A minibinder against a bacterial MerR family regulator

The surface covered by the binder was a mostly helical face of a bacterial DNA-binding transcriptional regulator of the MerR family, where arginines lay beside aromatic, leucine and methionine side chains. The binder had 79 residues and three helices. All structures and binding outcomes here came from computational prediction and were not measured.

Target sequence: MDRLSVSMGSMEAGEGGRPDGHGCEPRLAIGELAGEFGLTHRTIRHYEDEGLLSPERIGSARVYGHRDRARLALICRGKRLGFSLAEIKDFLNLYDTDDAQIEQMRYMRTIARRRISALEQQLADVKQTLAELCTIDTQISEHLRRNGITETQDMEEKHS

Starting binder: DDFDFDDLSDEDRDIFRYFRRPLDRLARKLADRKDADEIEDRDLFRFDFLFFLFLDDPDKRAFFRRLFIRYLRRAIRRR

Structure prediction before any mutation:
């Protein structure tokens, strides 16, 4: 049996109708969902207003299911990677359809290039910091050498 | 070595479940167009980009990529 085929069906169904971990579909109140992800109620409602979450109403309460929990997880991960909420929404919409249109691919390329540029800047900043520290280390070592202190003696004599 | 499905977090399982249908549809479309030896890295672009965003562990990404390719090859054989 193909493990991907089994995984795709088995993960959702679980065994005996127990899909994920607790043996039933998650039915979360806003406070439970917010607490799980370290977010405020206001943030959760904002995402609902933006169409990113679609809770079911049971009485007067909003109830969040597995789809909402997955979408919120994806939002949080996308934001950690430096994507805007609008970019994350477009990613999710891209995978809701069957079609990979040329315009959607151009959009994906645009946001990927933007993230690449941000990562390149972060790399340059780290390299600069490293170079500065290497220079400082060299200067300290030279100063210590001029004062008769070898690296084998540093730990014992002049640490203050 | 063998990444077990039981090693997945509840969050990982929710995310995978969310994308199950799009991934199955992608595999069927590729299986309709290609033989198993014709599958190239560029055919997997949508899969790779999706899992770069949603799996934060390179080992998880590699694991699911291998499973997807195996499923795709099985779908091709069943044509």
């Amino acid at each position: 049996m193909d493990r991907l085929s089994v995984s795709m069906g088995s993960m959702e169904a679980g065994e005996g109708g127990r899909p994920d971990g607790h043996g039933c579909e998650p039915r979360l109140a806003i406070g439970e969902l917010a607490g799980e992800f370290g977010l405020t109620h206001r943030t959760i409602r904002h995402y609902e207003d933006e169409g990113l979450l679609s809770p079911e109403r049971i009485g007067s309460a909003r109830v969040y299911g597995h789809r909402d929990r997955a979408r919120l997880a994806l939002i949080c991960r996308g934001k950690r990677l430096g994507f805007s909420l609008a970019e994350i929404k477009d990613f999710l919409n891209l995978y809701d359809t069957d079609d990979a249109q040329i315009e959607q691919m151009r959009y994906m390329r645009t946001i990927a290039r933007r993230r690449i540029s941000a990562l390149e800047q972060q790399l340059a900043d780290v390299k600069q910091t490293l170079a500065e520290l290497c220079t400082i280390d060299t200067q300290i070592s030279e100063h210590l050498r001029r004062n008769g202190i070898t690296e084998t003696q540093d730990m014992e004599e002049k640490h203050s | 070595d063998d990444f077990d499905f039981d090693d997945l977090s509840d969050e990982d399982r929710d995310i995978f479940r969310y994308f199950r249908r799009p991934l199955d549809r992608l595999a069927r479309k590729l299986a309709d167009r290609k033989d198993a030896d014709e599958i190239e890295d560029r055919d997997l672009f949508r899969f790779d980009f999706l899992f770069f965003l949603f799996l934060d562990d390179p080992d998880k990404r590699a694991f699911f990529r291998r499973l997807f390719i195996r499923y795709l090859r099985r779908a091709i054989r069943r044509r």

Every mutation was made in the binder, and each mutant was compared with the parent sequence, meaning the best design up to that point.

The model said that E11D with Y18F weakened the interface. In helix 1, binder Glu11 had formed a salt bridge with target Arg77, while binder Tyr18 had lain against target Arg67, Ala70 and Leu74 and hydrogen-bonded to Arg71. The mutant could not be placed reliably. A shorter acid and a missing hydroxyl were both plausible causes.

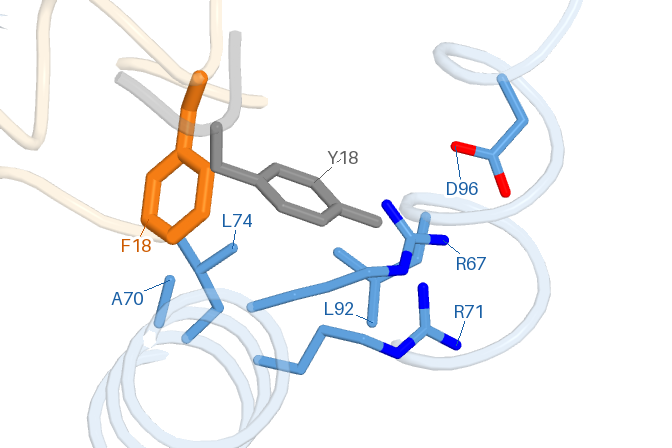
Y18F near target Arg67, Ala70, Arg71 and Leu74, with the old side chain gray, the new one orange and target residues blue. Only one of the repeated predictions is pictured each time, with dashes for its possible hydrogen bonds; the text goes by what most predictions agree on, which may be fewer bonds.

Introduced alone, E11F lowered predicted affinity. Phenylalanine could not pair with target Arg77, and its ring may have been too bulky beside target Ala73, though there was no dependable pose to confirm this.

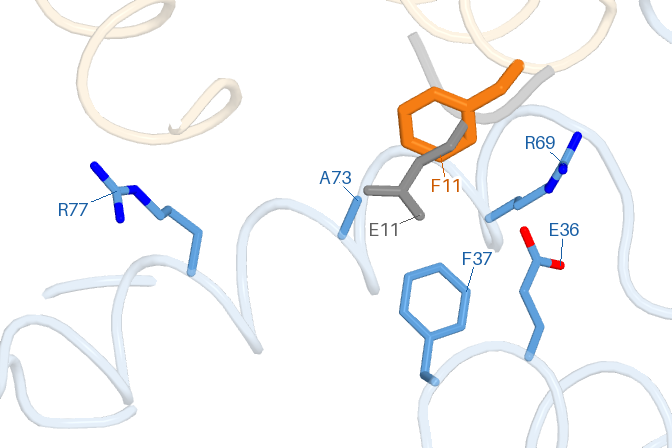
E11F with target Phe37, Arg69, Ala73 and Arg77.

Together, D12H, F19E, F54V and L67K reduced the computed affinity and left the binding mode uncertain. Binder Asp12 had paired with target Arg77, binder Phe19 and Phe54 had both touched target Leu74, and binder Leu67 had met target Leu4. The set removed a charge pair and shrank or charged hydrophobic side chains, so the blame could not be assigned.

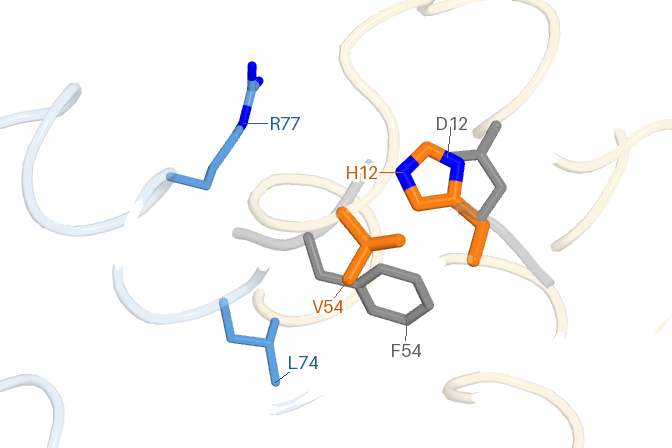
F54V and D12H with target Leu74 and Arg77.

For E11V, R13L, K29R and L50Y, the predicted binding call was an improvement, and this mutant became the parent sequence. Binder Val11 gave up the salt bridge to rest against target Phe37 and Arg69. Binder Leu13, previously without a steady partner, reached target Met11, while the change at position 29 exchanged a hydrogen bond to the backbone of target Asp98 for a glancing contact. In helix 2, binder Leu50 had contacted target Tyr95; tyrosine also reached target Phe91 and Met108 and hydrogen-bonded to the Phe91 backbone. Broader hydrophobic contact may have helped, but no mutation was isolated.

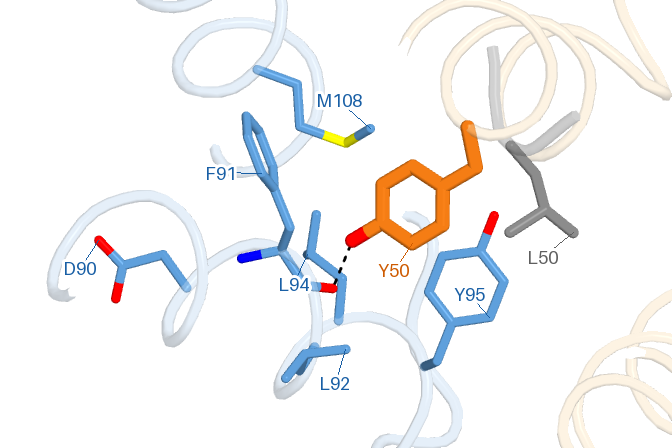
L50Y with target Phe91, Leu92, Tyr95 and Met108.

For the R70I mutant, expected affinity stayed about level, and the parent sequence was retained. Binder Arg70, in helix 3, had formed a salt bridge with target Asp2, hydrogen-bonded to Ser5 and touched Leu4 and Met8. Isoleucine kept only the Leu4 contact, suggesting that the others contributed little.

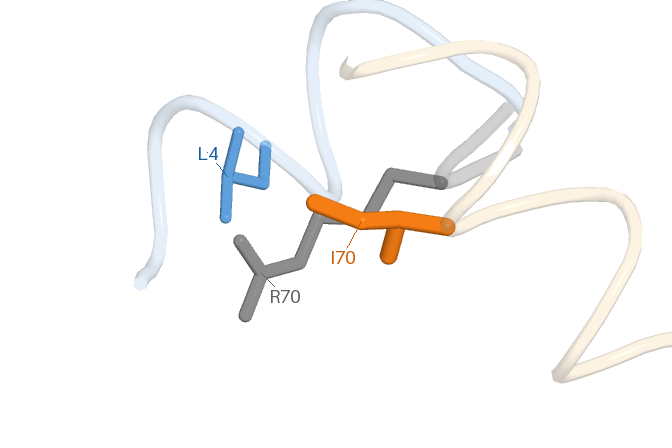
R70I beside target Leu4.

According to the model, D14N with R46E loosened binding, and no reliable pose emerged. Binder Asp14 had paired with target Arg69 and hydrogen-bonded to His66, while binder Arg46 had bonded to the backbone of target Leu94. The amide at position 14 lacked the charge for a salt bridge, but the charge reversal at 46 could also have contributed.

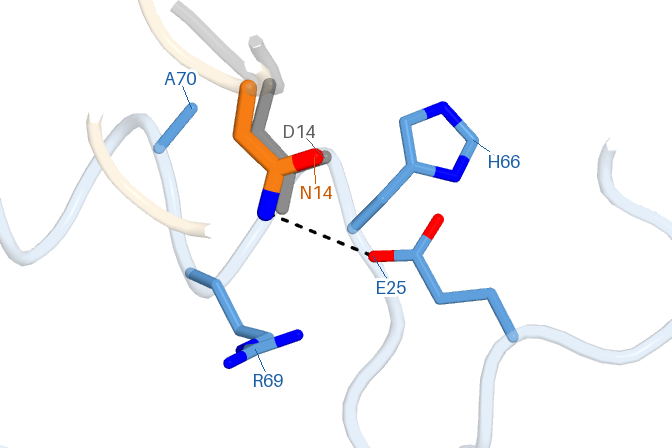
D14N with target His66, Arg69 and Ala70.

Introduced into helix 1, D10E, D12N, D14L and R17E severely compromised predicted affinity. Binder Asp10 had only grazed target Arg69, and binder Arg17 had leaned on target Met11. The mutant had no convincing placement, perhaps because it lost the acids at 12 and 14 that paired with target Arg77 and Arg69.

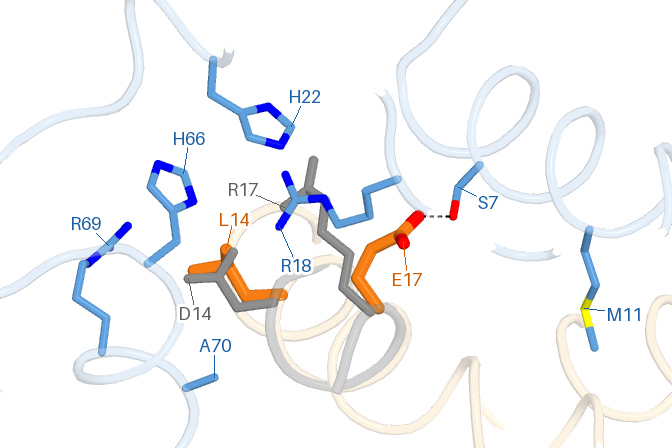
D14L and R17E with target Met11, His66, Arg69 and Ala70.

The effect of D14L with R17F was to lower modelled affinity, again without a trustworthy pose. Leucine could not reproduce the polar bonds from binder Asp14 to target His66 and Arg69, and a ring replaced the flexible arginine beside target Met11. Every mutant lacking Asp14 fared worse, which pointed to a useful acid, although it was never changed alone.

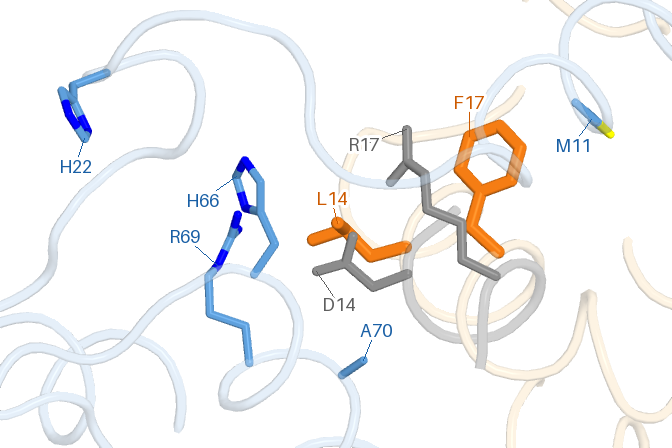
D14L and R17F with target Met11, His66, Arg69 and Ala70.

For L13V, F19D, L55A and R78K, the computed call was much weaker binding, with the pose unresolved. Binder Leu13 had touched target Met11, binder Leu55 had brushed target Arg77, and binder Arg78 had paired with target Glu12. Binder Phe19 had rested on target Tyr95, and putting a charge against that ring was one likely cost.

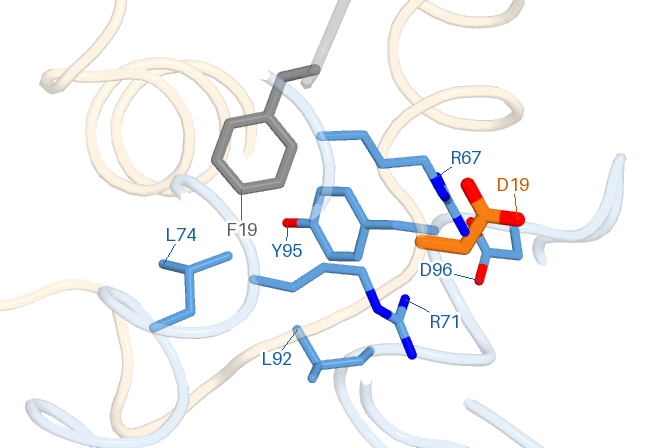
F19D with target Leu74, Leu92, Tyr95 and Asp96.

For the mutant carrying V11I, F19M, F54Y and R78A, predicted affinity fell. Alanine removed the charge that paired with target Glu12, and binder position 54 brought a hydroxyl among target Leu74, Arg77, Gly78 and Phe91. The other changes, beside target Phe37 and Tyr95, stayed hydrophobic. Without a credible pose, the cause remained open.

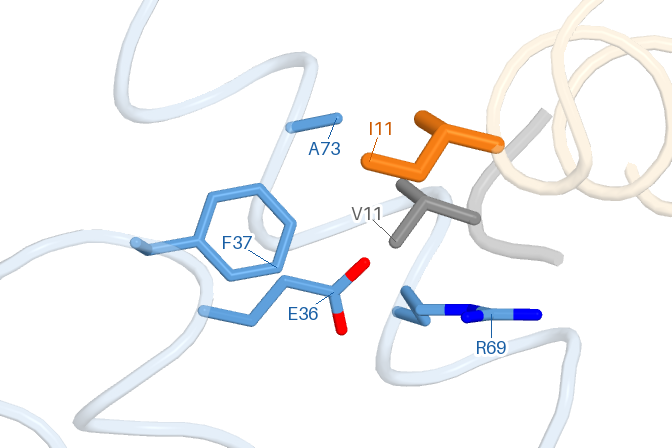
V11I with target Glu36, Phe37, Arg69 and Ala73.

The model said that D4T, R29L, L53M and D56N greatly weakened the interface, and it found no firm pose. Binder loop residues Asp4 and Asp56 had paired with target Arg3 and Arg80, so neutralizing them may have been costly. Binder Leu53 had nestled against target Leu81, Phe83 and Phe91, whereas binder Arg29 had made little contact.

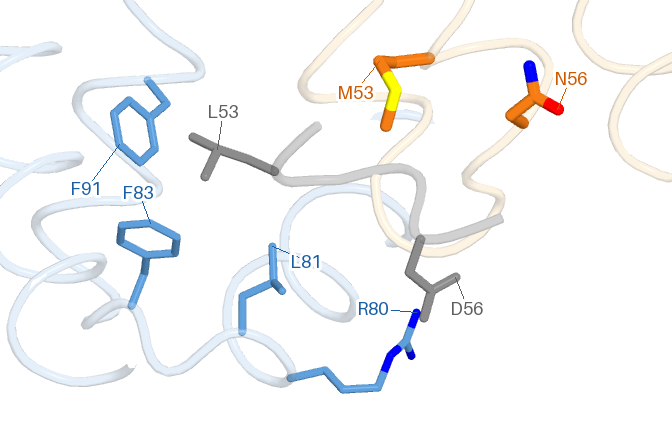
L53M and D56N with target Arg80, Leu81, Phe83 and Phe91.

Introduced into helix 2, F49R gave a lower expected affinity. Binder Phe49 had lain against target Met108 and Ala112. Arginine lost those contacts, and the binder shifted, leaving this residue with a backbone hydrogen bond to target Tyr95. The hydrophobic patch apparently suited a charged group poorly.

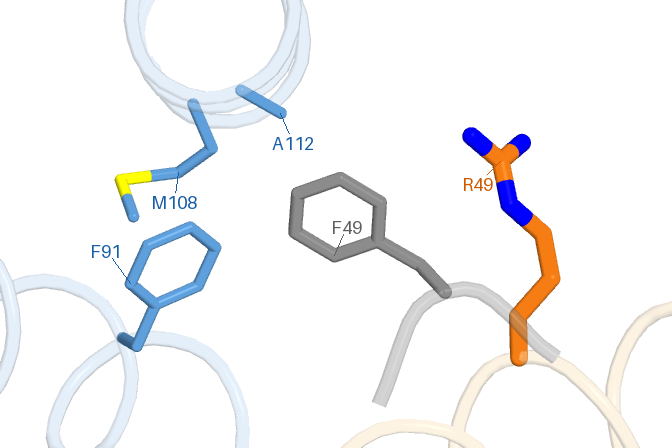
F49R with target Phe91, Met108 and Ala112.

What V11H did was lower predicted affinity. Binder Val11 had fitted against target Phe37 and Arg69, and the histidine mutant could not be placed with certainty. Together with E11F, this suggested that rings were unwelcome at this position.

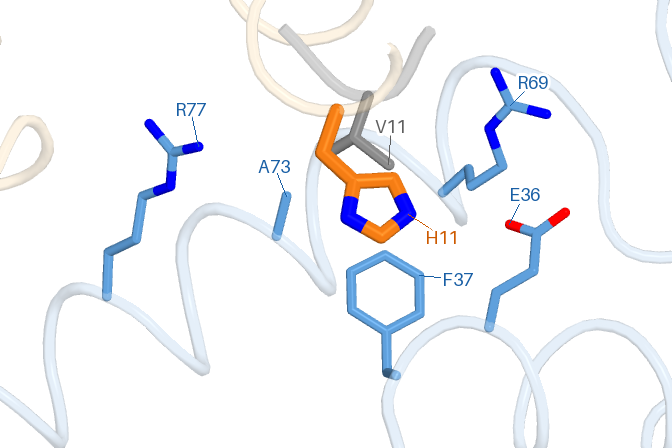
V11H with target Glu36, Phe37, Arg69 and Ala73.

For F19L, the modelled call was much stronger binding, and the mutant became the parent sequence. Binder Leu19 kept the contact with target Tyr95 and added a hydrogen bond to it through the binder backbone. Binder Arg21 gained a salt bridge with target Asp96, although binder Arg25 lost hydrogen bonds nearby. A compact, branched hydrophobic side chain may have let helix 1 settle more favorably against Tyr95.

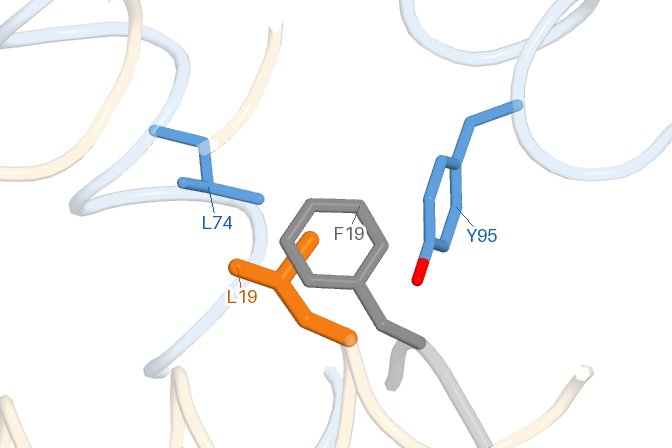
F19L with target Leu74 and Tyr95.

For the mutant with D12E, F49Y, L53I and K60F, computed affinity fell sharply and the pose moved. Binder Glu12 failed to keep the salt bridge with target Arg77, and binder Tyr49 only skimmed target Met105 and Met108, where phenylalanine had sat against Phe91 and Met108. Binder Ile53 still reached target Phe83 and Phe91. Removing binder Lys60 took a like charge away from target Arg77, but any benefit was outweighed.

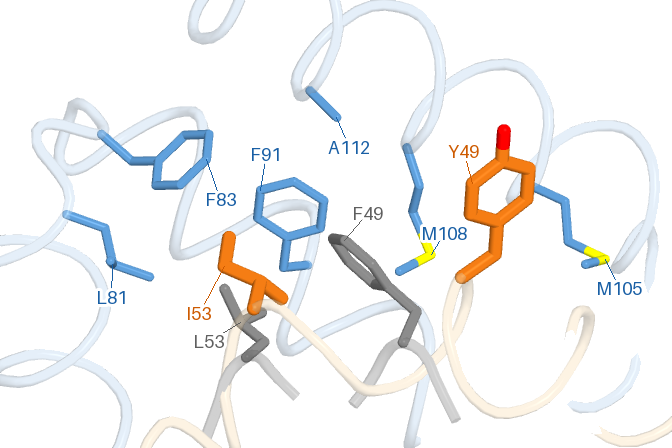
L53I and F49Y with target Phe83, Phe91, Met105 and Met108.

The model said that L8V, L13M, F45K and R78I weakened the interface considerably. Binder Phe45 had covered target Met105, while lysine found no steady partner, a plausible source of the loss. Binder Met13 reached target Glu12, and positions 8 and 78 made little or no contact before or after. The binder also shifted, losing the hydrogen bond from its Leu19 backbone to target Tyr95.

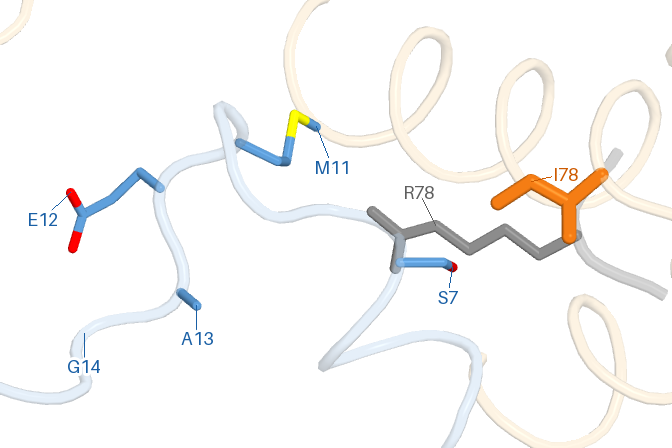
R78I with target Ser7, Met11, Glu12 and Ala13.

Introduced into the loop after helix 2, L55F compromised predicted affinity. Both side chains merely brushed target Arg77, so the local contacts did not explain the result. The pose changed, however: binder Tyr50 gained a hydrogen bond to target Gln104, while binder Asp12 lost target Arg77 and binder Ile15 lost target Leu74.

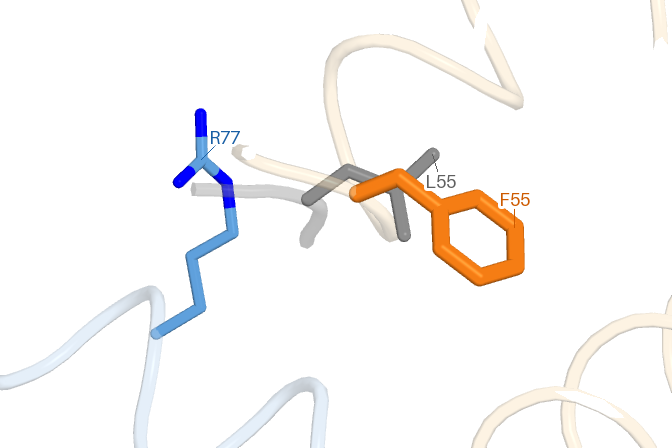
L55F beside target Arg77.

The effect of L19R was a large drop in expected affinity, with no dependable pose. It replaced the leucine against target Tyr95 with a long, charged side chain. Like the mutants carrying acids here, it suggested that this site needed a nonpolar residue.

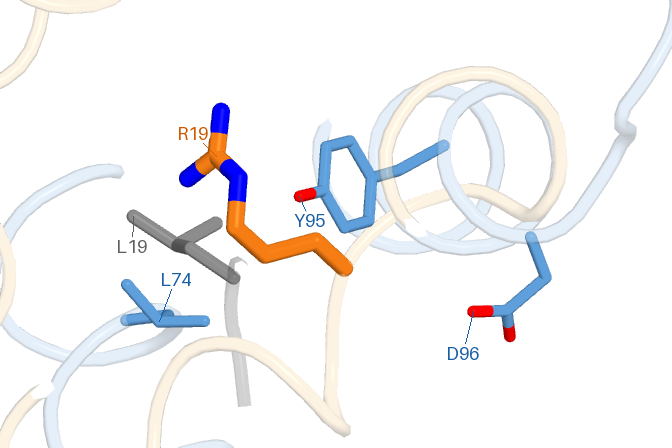
L19R with target Leu74, Tyr95 and Asp96.

For R46E with L55F, the predicted call was improved binding, and both mutations were kept. Binder Glu46 gave up the arginine's hydrogen bond to the backbone of target Tyr95 and only grazed Gln101 and Met105, while binder Phe55 still barely reached target Arg77. In the shifted pose, binder Arg17 paired with target Glu25 and binder Arg21 bonded to the Tyr95 backbone, though the bridge from binder Asp12 was lost. Since L55F alone had fared worse, R46E made the difference in this background, possibly by favoring the rearrangement. It had not helped enough to offset any cost of D14N when the two were combined in an earlier parent sequence.

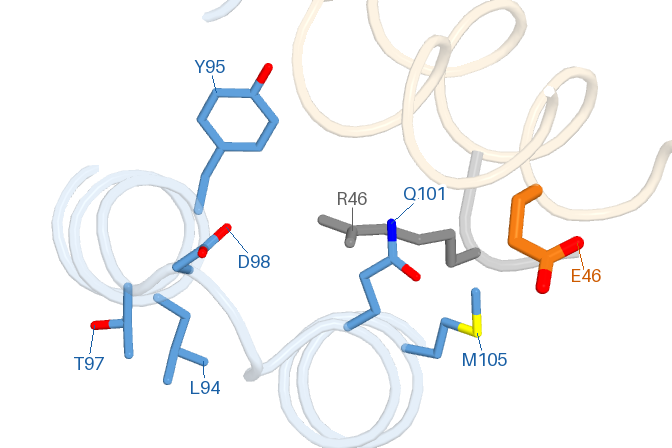
R46E with target Leu94, Tyr95, Gln101 and Met105.

The best design carried E11V, R13L, F19L, K29R, R46E, L50Y and L55F. It was predicted to bind far better than the start, with a confidently modelled interface.

Final binder: DDFDFDDLSDVDLDIFRYLRRPLDRLARRLADRKDADEIEDRDLFEFDFYFFLFFDDPDKRAFFRRLFIRYLRRAIRRR

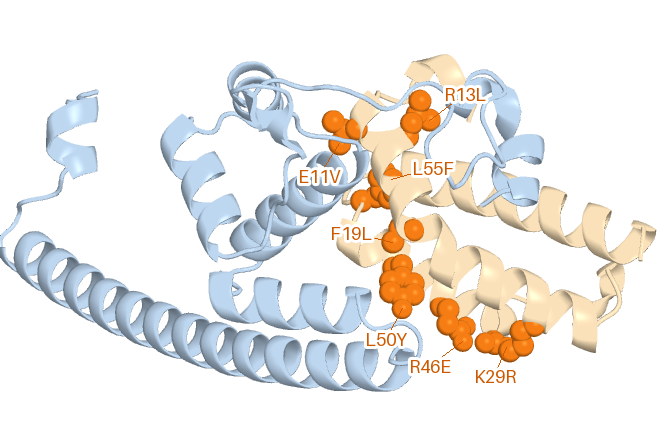
The whole final complex, with the target pale blue, the binder pale orange and side chains that differ from the start as orange spheres.

Overall, the predictions favored a hydrophobic center around target Tyr95, contacted by binder Tyr18, Leu19, Pro22 and Tyr50, with leucine at 19 the clearest single gain. Binder Phe45, Phe49 and Leu53 covered the patch formed by target Phe91, Met105 and Met108, and binder Phe54 met target Leu74. A small valine at binder position 11 suited target Phe37. Around this center, the favored designs matched charges: binder Asp14 and Asp56 faced target Arg69 and Arg80, and binder Arg17, Arg21 and Arg25 faced target Glu25, Asp98 and Asp99.

The predictions argued against charge at binder positions 19 and 49 and rings at 11. Less certainly, since these changes came in groups, they disfavored lysine at 45 and removing the acids at 14 and 56. Glu46 and Phe55 were favored only as a pair.